# Editing an antibody Fv against a Bacillus UPF0298 protein

The starting design was an antibody Fv, a pair of heavy-chain and light-chain variable domains, that had no well-defined position on its target, the UPF0298 protein BLi01717/BL02989 from Bacillus licheniformis. All structures and binding effects described here were computed, and none was tested by experiment.

Target sequence: MEIRRQGLIVWLHSLKQAKMLRKFGNVHYVSKRLKYVVVYCNMEDAERIIAKIRSYSFVKQVDLSYKPFLKMEFESKQDKAKEYDYKAGL

Starting design: VH: QITLKESGPTLVKPTQTLTLTCTFSGFSPSTSGLGASWIRQPPGKALEWLALIFVNLVNYNNPSLKSRLTVTKDTSKNQVVLTMTNMDPVDTATYYCARIQKNLTLHYWGQGTLVTVSS VL: DIQMTQSPSSLSTSVGDRVTITCRASQGINSYLAWYQQKPGKAPKLLIYEASTLQSGVASRFSGSGSGTDFTFTISSLQPEDVATYFCQQTLIFTSTFGQGTKLEIK

The predicted pose of the binder on its target:
């Protein structure tokens, strides 16, 4: 049975506290240059997790992701983490 | 300029299913990732959120109405459709669709359509 | 659920007066709060988002402030066209909630 997952693009003001995001789900990607983190969480928890992440002062914005799906399409052969979460897309 | 318009029946009998359509116009060709919402307002009462819709993602419905609400989207027609089953006189309200651009904030609203539920 | 308590429920004042409306959240919502104006028979209109950011095309006499749980909406000098009901909305979580509204009238 596939578990439905929601990709989150978490844009940051600062990278200093980015590791706190690991507790919310699988961290798929971290862009140090553009200051964002891609996190996959279970769909049932998405509303609660998004609200918590948006409450942090170091968080600039949270987007619901179709970009991890597109990025996974282009980077799936090169991204080691995707091999375990390949069906996480909607 | 983004505009929204609600369309559908204005009178529904108890137990019937309501179907409302929100049609968007004036938006850019690349609208994936933009959000929409259905909101209702009973006469003289506060606004109540019904659903949150993102183009390429799963919809989020108000839990108090969860089993009664279905939202579908047709990006080829620039439409979002609200279906609400088992209508009751307490569901009498003006129904709005609105456009979310940032922070779950409702930047643009349709005119609304009054739906009356009575025999 | 995050409850939004708005005060006062109604207000009657004079053209040129300063108007203050408050909104309190039942838990911290950072700055994820919006203010709307609704005239009779019309859809709500966004005035302020992110607690203090003025929406494009909105008159500068409107302003907002606050963070956490306590928020204030101000009209610096009331104009006749400002007669309306004003609502706050928390925008932190998907299950978005609105204040009950403040009806503003001119004496």
């Amino acid at each position: 049975m596939e578990i439905r997952r929601q990709g989150l693009i978490v844009w940051l003001h600062s990278l200093k506290q980015a590791k706190m995001l690991r507790k919310f789900g699988n961290v798929h990607y971290v862009s140090k240059r553009l200051k964002y983190v891609v996190v996959y969480c279970n769909m049932e928890d998405a509303e609660r997790i998004i609200a918590k992440i948006r409450s942090y002062s170091f968080v600039k914005q949270v987007d619901l992701s179709y970009k991890p799906f597109l990025k996974m399409e282009f980077e799936s052969k090169q991204d080691k983490a995707k091999e375990y979460d390949y069906k996480a897309g909607l | 300029q983004i505009t929204l318009k609600e369309s559908g029946p204005t009178l529904v009998k108890p137990t019937q299913t309501l179907t409302l359509t929100c049609t968007f116009s004036g938006f850019s060709p690349s609208t994936s990732g933009l959000g929409a919402s259905w909101i209702r307002q009973p006469p003289g009462k506060a606004l109540e959120w019904l659903a949150l819709i993102f183009v390429n993602l799963v919809n989020y419905n108000n839990p108090s109405l969860k089993s009664r609400l279905t939202v579908t989207k047709d990006t080829s027609k620039n439409q979002v459709v609200l279906t609400m089953t088992n209508m009751d006189p307490v569901d009498t309200a003006t129904y709005y669709c609105a456009r979310i651009q940032k922070n779950l904030t409702l930047h643009y609203w349709g005119q609304g359509t009054l739906v009356t539920v009575s025999s | 659920d995050i409850q939004m308590t708005q005060s006062p429920s109604s207000l009657s004042t004079s053209v040129g007066d300063r108007v203050t409306i408050t909104c309190r959240a039942s838990q911290g919502i950072n700055s994820y709060l919006a203010w709307y104006q609704q005239k009779p028979g019309k859809a709500p209109k966004l005035l302020i988002y992110e607690a203090s950011t003025l929406q494009s095309g909105v008159a500068s006499r409107f302003s907002g402030s606050g963070s956490g749980t306590d928020f204030t909406f101000t009209i610096s000098s009331l104009q006749p066209e400002d007669v309306a009901t004003y609502f706050c909305q928390q925008t932190l979580i998907f299950t978005s909630t609105f204040g009950q509204g403040t009806k503003l009238e001119i004496k």

Residues are numbered sequentially along each chain, without an antibody numbering scheme. Each variant was built on, and compared with, the best design so far, called the template.

## Heavy-chain L104Q

The L104Q variant was predicted to bind as poorly as the starting design. The edit replaced a hydrophobic side chain in CDR-H3 with a polar amide, but neither version docked reliably enough for contacts to be read. The template kept leucine.

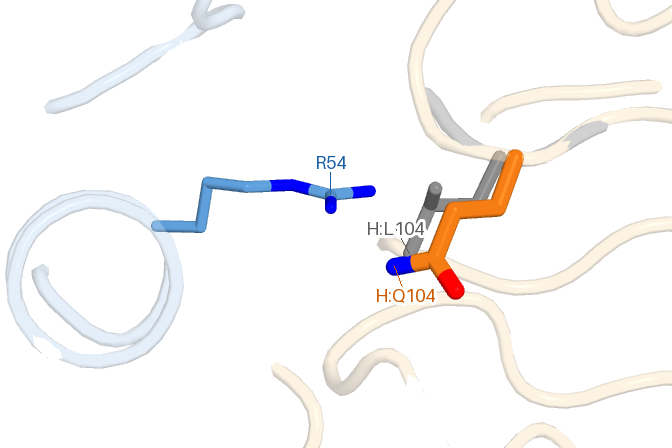
Heavy-chain L104Q near target Arg54, with the old binder laid onto the new pose, the old side chain in gray, the new in orange and the target in blue. Each close-up shows one of several predicted models, with close polar atoms joined by dashes; the description keeps to bonds found in a majority of the models.

## Light-chain L92D

L92D left predicted binding equally poor. A negative charge in place of this CDR-L3 leucine gave the antibody no definite position on the target, and the edit was dropped.

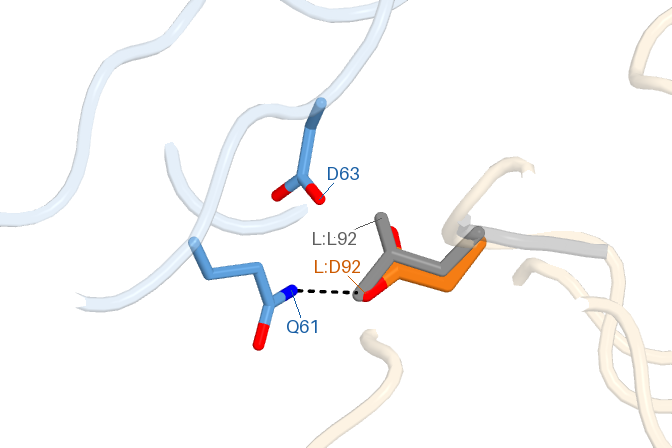
Light-chain L92D with target Gln61 and Asp63, the old binder overlaid on the new pose.

## Heavy-chain L34M with light-chain T91Y and L92R

Together, heavy-chain L34M and light-chain T91Y and L92R made no difference to predicted binding. They put a flexible methionine in CDR-H1 and an aromatic ring and a positive charge in CDR-L3, yet the docking remained uncertain. The starting design was still the template.

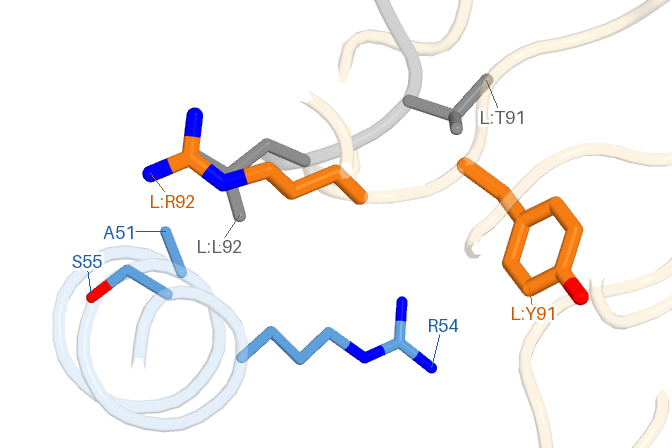
Light-chain T91Y and L92R with target Ala51, Arg54 and Ser55.

## Light-chain I93Y

The I93Y variant was predicted to bind better and became the template. With isoleucine at this CDR-L3 position there had been no reliable pose; now light-chain Tyr93 rested against Ala51 in a target helix. Alanine's small side chain leaves room on a helix surface, and a broad ring may have covered that spot better than branched isoleucine could.

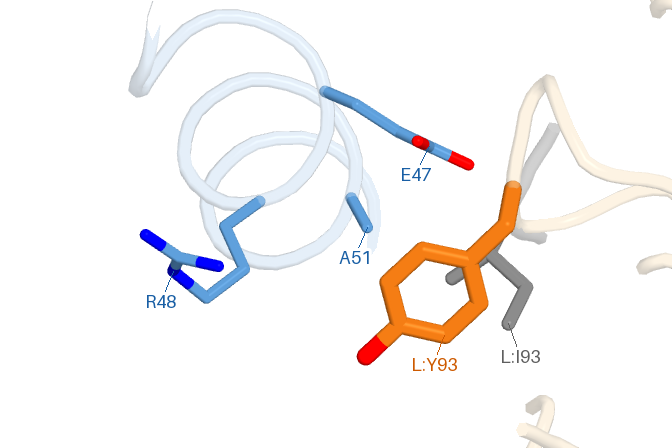
Light-chain I93Y with target Glu47, Arg48 and Ala51.

## Heavy-chain L57F

With L57F, predicted binding was probably worse. Heavy-chain Leu57 in CDR-H2 had lain against Leu64 in a target strand, whereas the phenylalanine variant could not be placed with confidence. Both side chains are hydrophobic, so the larger ring may simply have fitted less well. Leucine was retained.

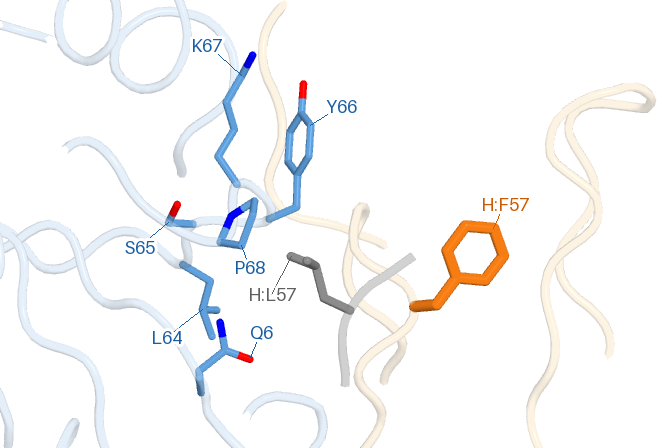
Heavy-chain L57F with target Gln6 and Leu64 through Pro68.

## Heavy-chain V58P

V58P left predicted binding about the same and was not carried forward. Proline touched target Met43 from CDR-H2, as valine had.

The pose shifted, however. The backbone of heavy-chain Gly33 hydrogen-bonded to target Tyr86, and heavy-chain Phe54 and Asn56 met target Ala88 and Tyr86, respectively. Meanwhile heavy-chain Leu104 left target Arg54, and light-chain Phe94 left target Ile50. These gains and losses may have cancelled out.

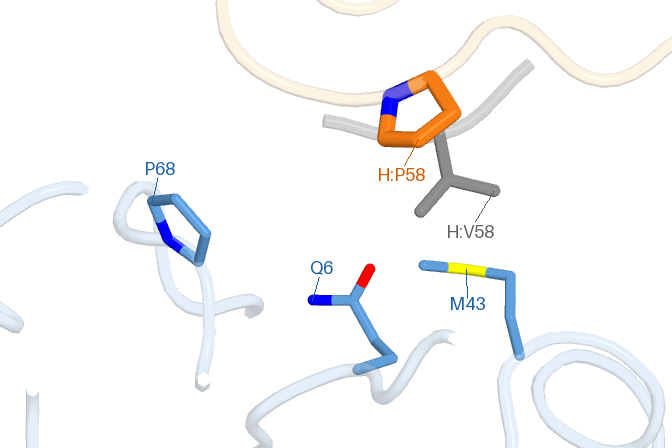
Heavy-chain V58P with target Gln6, Met43 and Pro68.

## Light-chain L92R

Made alone on the Tyr93 template, L92R was predicted to bind worse. Light-chain Leu92 had nestled against target Ala51 and Arg54, with its backbone hydrogen-bonded to Arg54. Arginine left the docking unresolved, plausibly because it removed a compact hydrophobic contact and brought like charges together.

Earlier edits at this position had shown no penalty, but their template had no settled interface to lose. Leucine stayed.

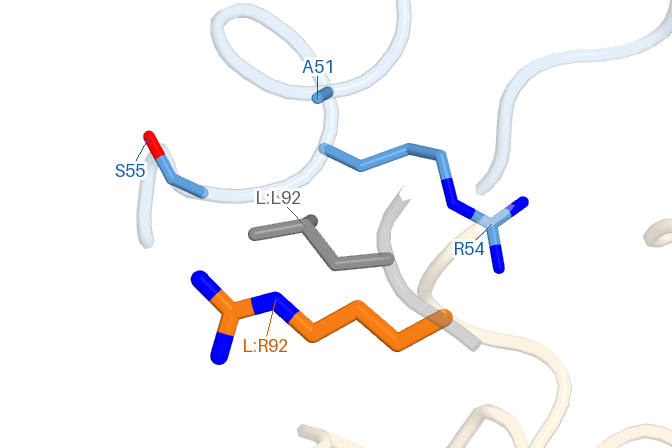
Light-chain L92R with target Ala51, Arg54 and Ser55.

## Heavy-chain N103R

N103R gave a variant predicted to bind better, which became the template. Heavy-chain Asn103 in CDR-H3 had only grazed target Arg54. In a shifted pose, arginine hydrogen-bonded to the backbone of target Leu90, and neighboring heavy-chain Leu104 gained contact with that same residue. Arginine's length and hydrogen-bond donors may have let the loop engage the target's C-terminal end.

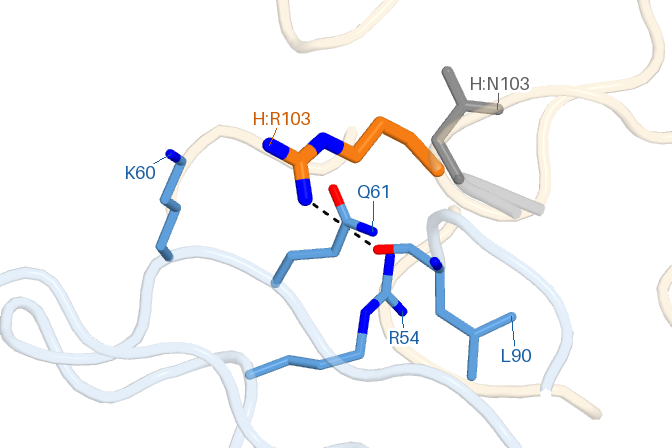
Heavy-chain N103R with target Arg54, Lys60, Gln61 and Leu90.

## Light-chain N30D

The N30D variant was predicted to bind far worse. Light-chain Asn30 in CDR-L1 had touched target Ser55 and hydrogen-bonded to its backbone; with aspartate, no dependable pose remained.

The two side chains are nearly the same size, but aspartate is charged and lacks the amide's donor group. If asparagine had been donating to a backbone carbonyl, the edit would have turned an attraction into a repulsion. The template kept asparagine.

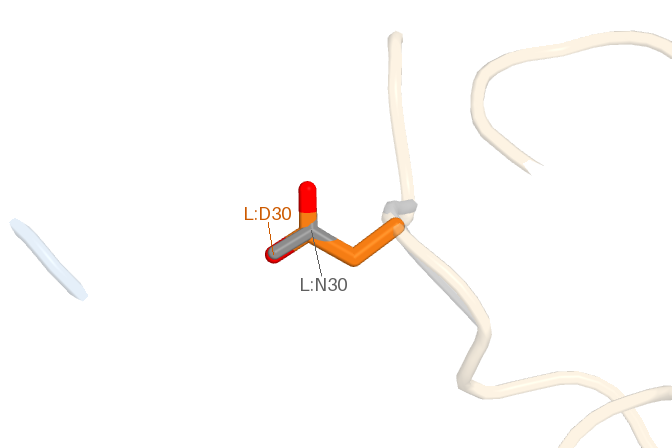
Light-chain N30D, the old binder overlaid on the new pose, with no target residue close enough to draw.

## Heavy-chain L57H

Predicted binding was essentially unchanged by L57H. In this template heavy-chain Leu57 had contacted target Leu64 and Tyr66, while histidine found no consistent partner. As the pose moved, heavy-chain Asn56 hydrogen-bonded to the backbone of target Ser65 and light-chain Thr95 met target Glu47, although heavy-chain Leu104 lost target Leu90.

The leucine contacts thus seemed replaceable, with histidine perhaps permitting an adjustment that bulkier phenylalanine had not. The edit was not kept.

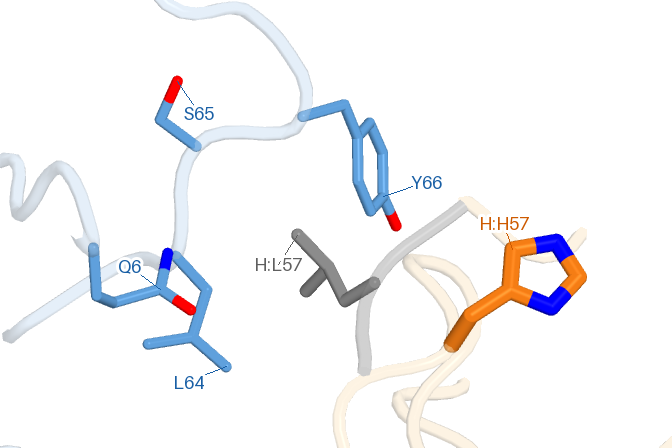
Heavy-chain L57H with target Gln6, Leu64, Ser65 and Tyr66.

## Heavy-chain R103M

R103M probably made predicted binding worse. Arginine's bond to the backbone of target Leu90 disappeared, and methionine instead lay against target Ile50, Arg54 and Leu64, with a backbone hydrogen bond to Arg54. In the altered pose, heavy-chain Ser32 and Asn56 bonded to the target backbone at Tyr66 and Leu64, respectively.

Against this, heavy-chain Leu104 lost target Arg54 and Leu90, and light-chain Phe94 lost target Ile50. Methionine may have gained its contacts at the expense of other residues. Arginine remained in the template.

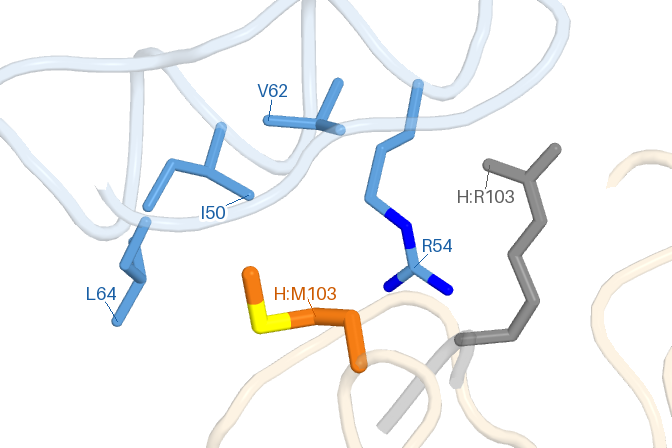
Heavy-chain R103M with target Ile50, Arg54, Val62 and Leu64, the old binder overlaid on the new pose.

## Heavy-chain K102R and L104F with light-chain Y32W

The variant combining heavy-chain K102R and L104F with light-chain Y32W was predicted to bind far better and became the template.

In CDR-H3, Lys102 had merely brushed target Gly89, whereas Arg102 formed a salt bridge with target Asp63. Heavy-chain Leu104 had contacted target Arg54 and Leu90; phenylalanine covered Ile50 and Arg54. In CDR-L1, Trp32 preserved tyrosine's contact with target Arg54 and its hydrogen bond to that residue's backbone, while also reaching target Gln61. The pose shifted, bringing light-chain Thr95 against target Glu47 and taking light-chain Phe94 off target Ile50.

Charge pairing and larger aromatic surfaces could both have helped, but no edit was tried alone, so none could be given the credit.

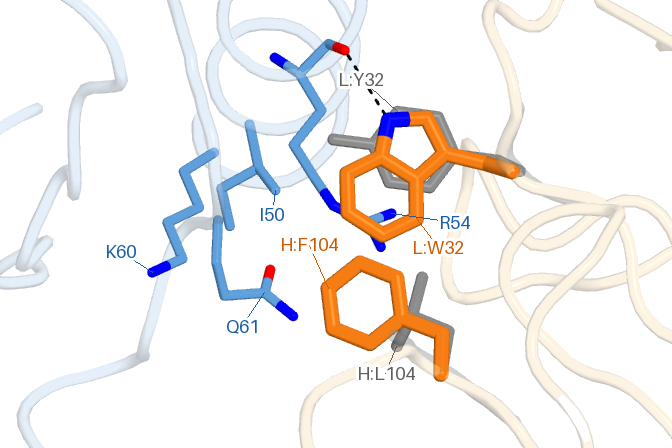
Light-chain Y32W and heavy-chain L104F with target Ile50, Arg54, Lys60 and Gln61, the old binder overlaid on the new pose.

## Light-chain Y93N

The Y93N variant was predicted to bind worse. Asparagine still touched target Glu47 and Ala51, and even added a hydrogen bond to the Glu47 backbone. The antibody moved, so that heavy-chain Gly33, Leu34 and Val55 engaged the target's tail, from Ala88 to Leu90. However, heavy-chain Leu57 lost target Gln6 and Met43, and light-chain Thr95 lost its backbone hydrogen bond to Glu47.

Tyrosine had now outperformed both isoleucine and asparagine, suggesting that its ring helped seat the antibody on the helix. It was retained.

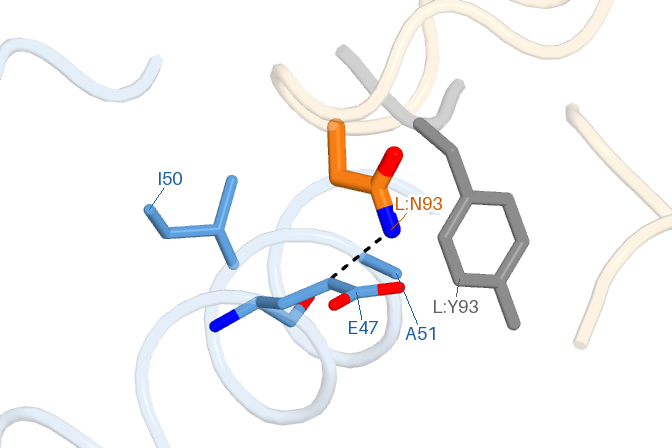
Light-chain Y93N with target Glu47, Ile50 and Ala51.

## Heavy-chain N56R

With N56R, the antibody was predicted to bind about as well as the template. Heavy-chain Asn56 in CDR-H2 had touched target Tyr66 and hydrogen-bonded to its backbone. Arginine bonded to the backbone of target Ser65 instead and lay along Tyr66 and Lys67, while a shift brought heavy-chain Thr31 to target Tyr66 and Lys87. Either polar side chain seemed able to hold this loop, and the template kept asparagine.

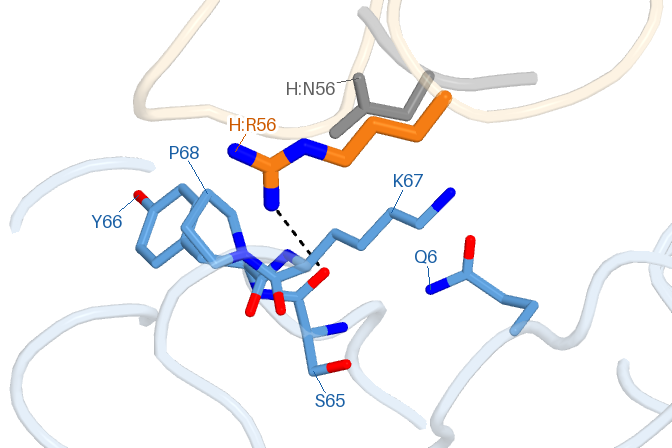
Heavy-chain N56R with target Gln6 and Ser65 through Pro68.

## Heavy-chain Q101H

Q101H made predicted binding slightly worse and was not adopted. Heavy-chain Gln101 in CDR-H3 had no persistent target contact, and histidine only skimmed target Ala88. In the new pose, heavy-chain Ile2 met target Gly89 and Leu90, and heavy-chain Asn56 traded its packing against target Tyr66 for a hydrogen bond to Gln6. Heavy-chain Leu57 lost target Gln6 and Met43. The edited residue's own contacts did not explain the small decline, which may have come from this rearrangement.

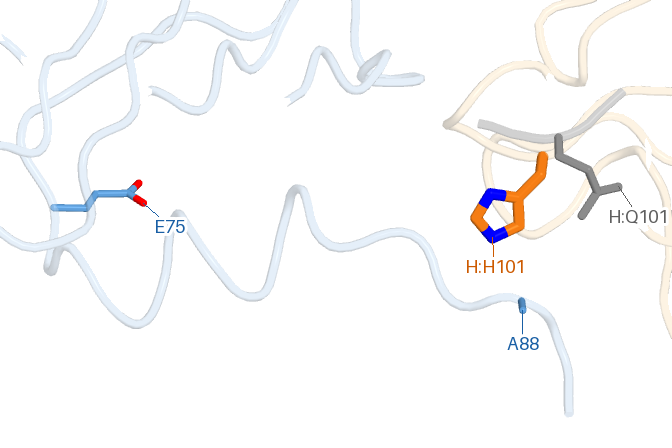
Heavy-chain Q101H with target Glu75 and Ala88.

## The final design

The best design carried light-chain Y32W and I93Y with heavy-chain K102R, N103R and L104F. It was predicted to bind far better than the start, with moderate confidence in the modelled interface.

Final design: VH: QITLKESGPTLVKPTQTLTLTCTFSGFSPSTSGLGASWIRQPPGKALEWLALIFVNLVNYNNPSLKSRLTVTKDTSKNQVVLTMTNMDPVDTATYYCARIQRRFTLHYWGQGTLVTVSS VL: DIQMTQSPSSLSTSVGDRVTITCRASQGINSWLAWYQQKPGKAPKLLIYEASTLQSGVASRFSGSGSGTDFTFTISSLQPEDVATYFCQQTLYFTSTFGQGTKLEIK

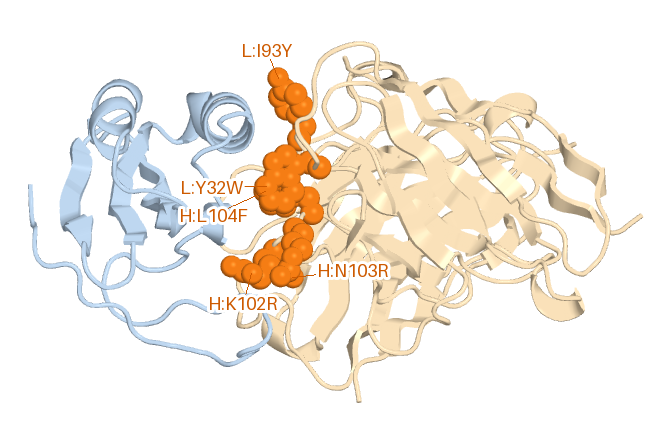
The whole final complex, with the target in pale blue, the binder in pale orange and side chains that differ from the start as orange spheres.

## What this target wants from a binder

The predictions favored aromatic cover on the target helix from Glu47 to Arg54: light-chain Tyr93 over Glu47 and Ala51, with light-chain Trp32 and heavy-chain Phe104 around Arg54. Hydrophobic light-chain Leu92 and the neutral amide of light-chain Asn30 also held Arg54, as did the CDR-L3 backbone, while light-chain Phe94 and Thr95 engaged Glu47.

Beside the helix, the favored design paired positive heavy-chain Arg102 with target Asp63, although that edit was only assessed alongside Trp32 and Phe104. Arginine was also preferred at heavy-chain position 103 when compared, despite not being among the final contacts. CDR-H2 supplied hydrophobic Phe54, Val55 and Leu57 against target Leu64, Tyr66 and Met43, and its position 56 accepted either asparagine or arginine for bonding to the target backbone.

The predictions argued against aspartate at light-chain position 30, arginine at 92 and a small polar residue at 93. Less firmly, they disfavored phenylalanine at heavy-chain position 57 and methionine at 103, and histidine at 101 carried a slight cost. New contacts generally brought no predicted benefit when they merely displaced established ones.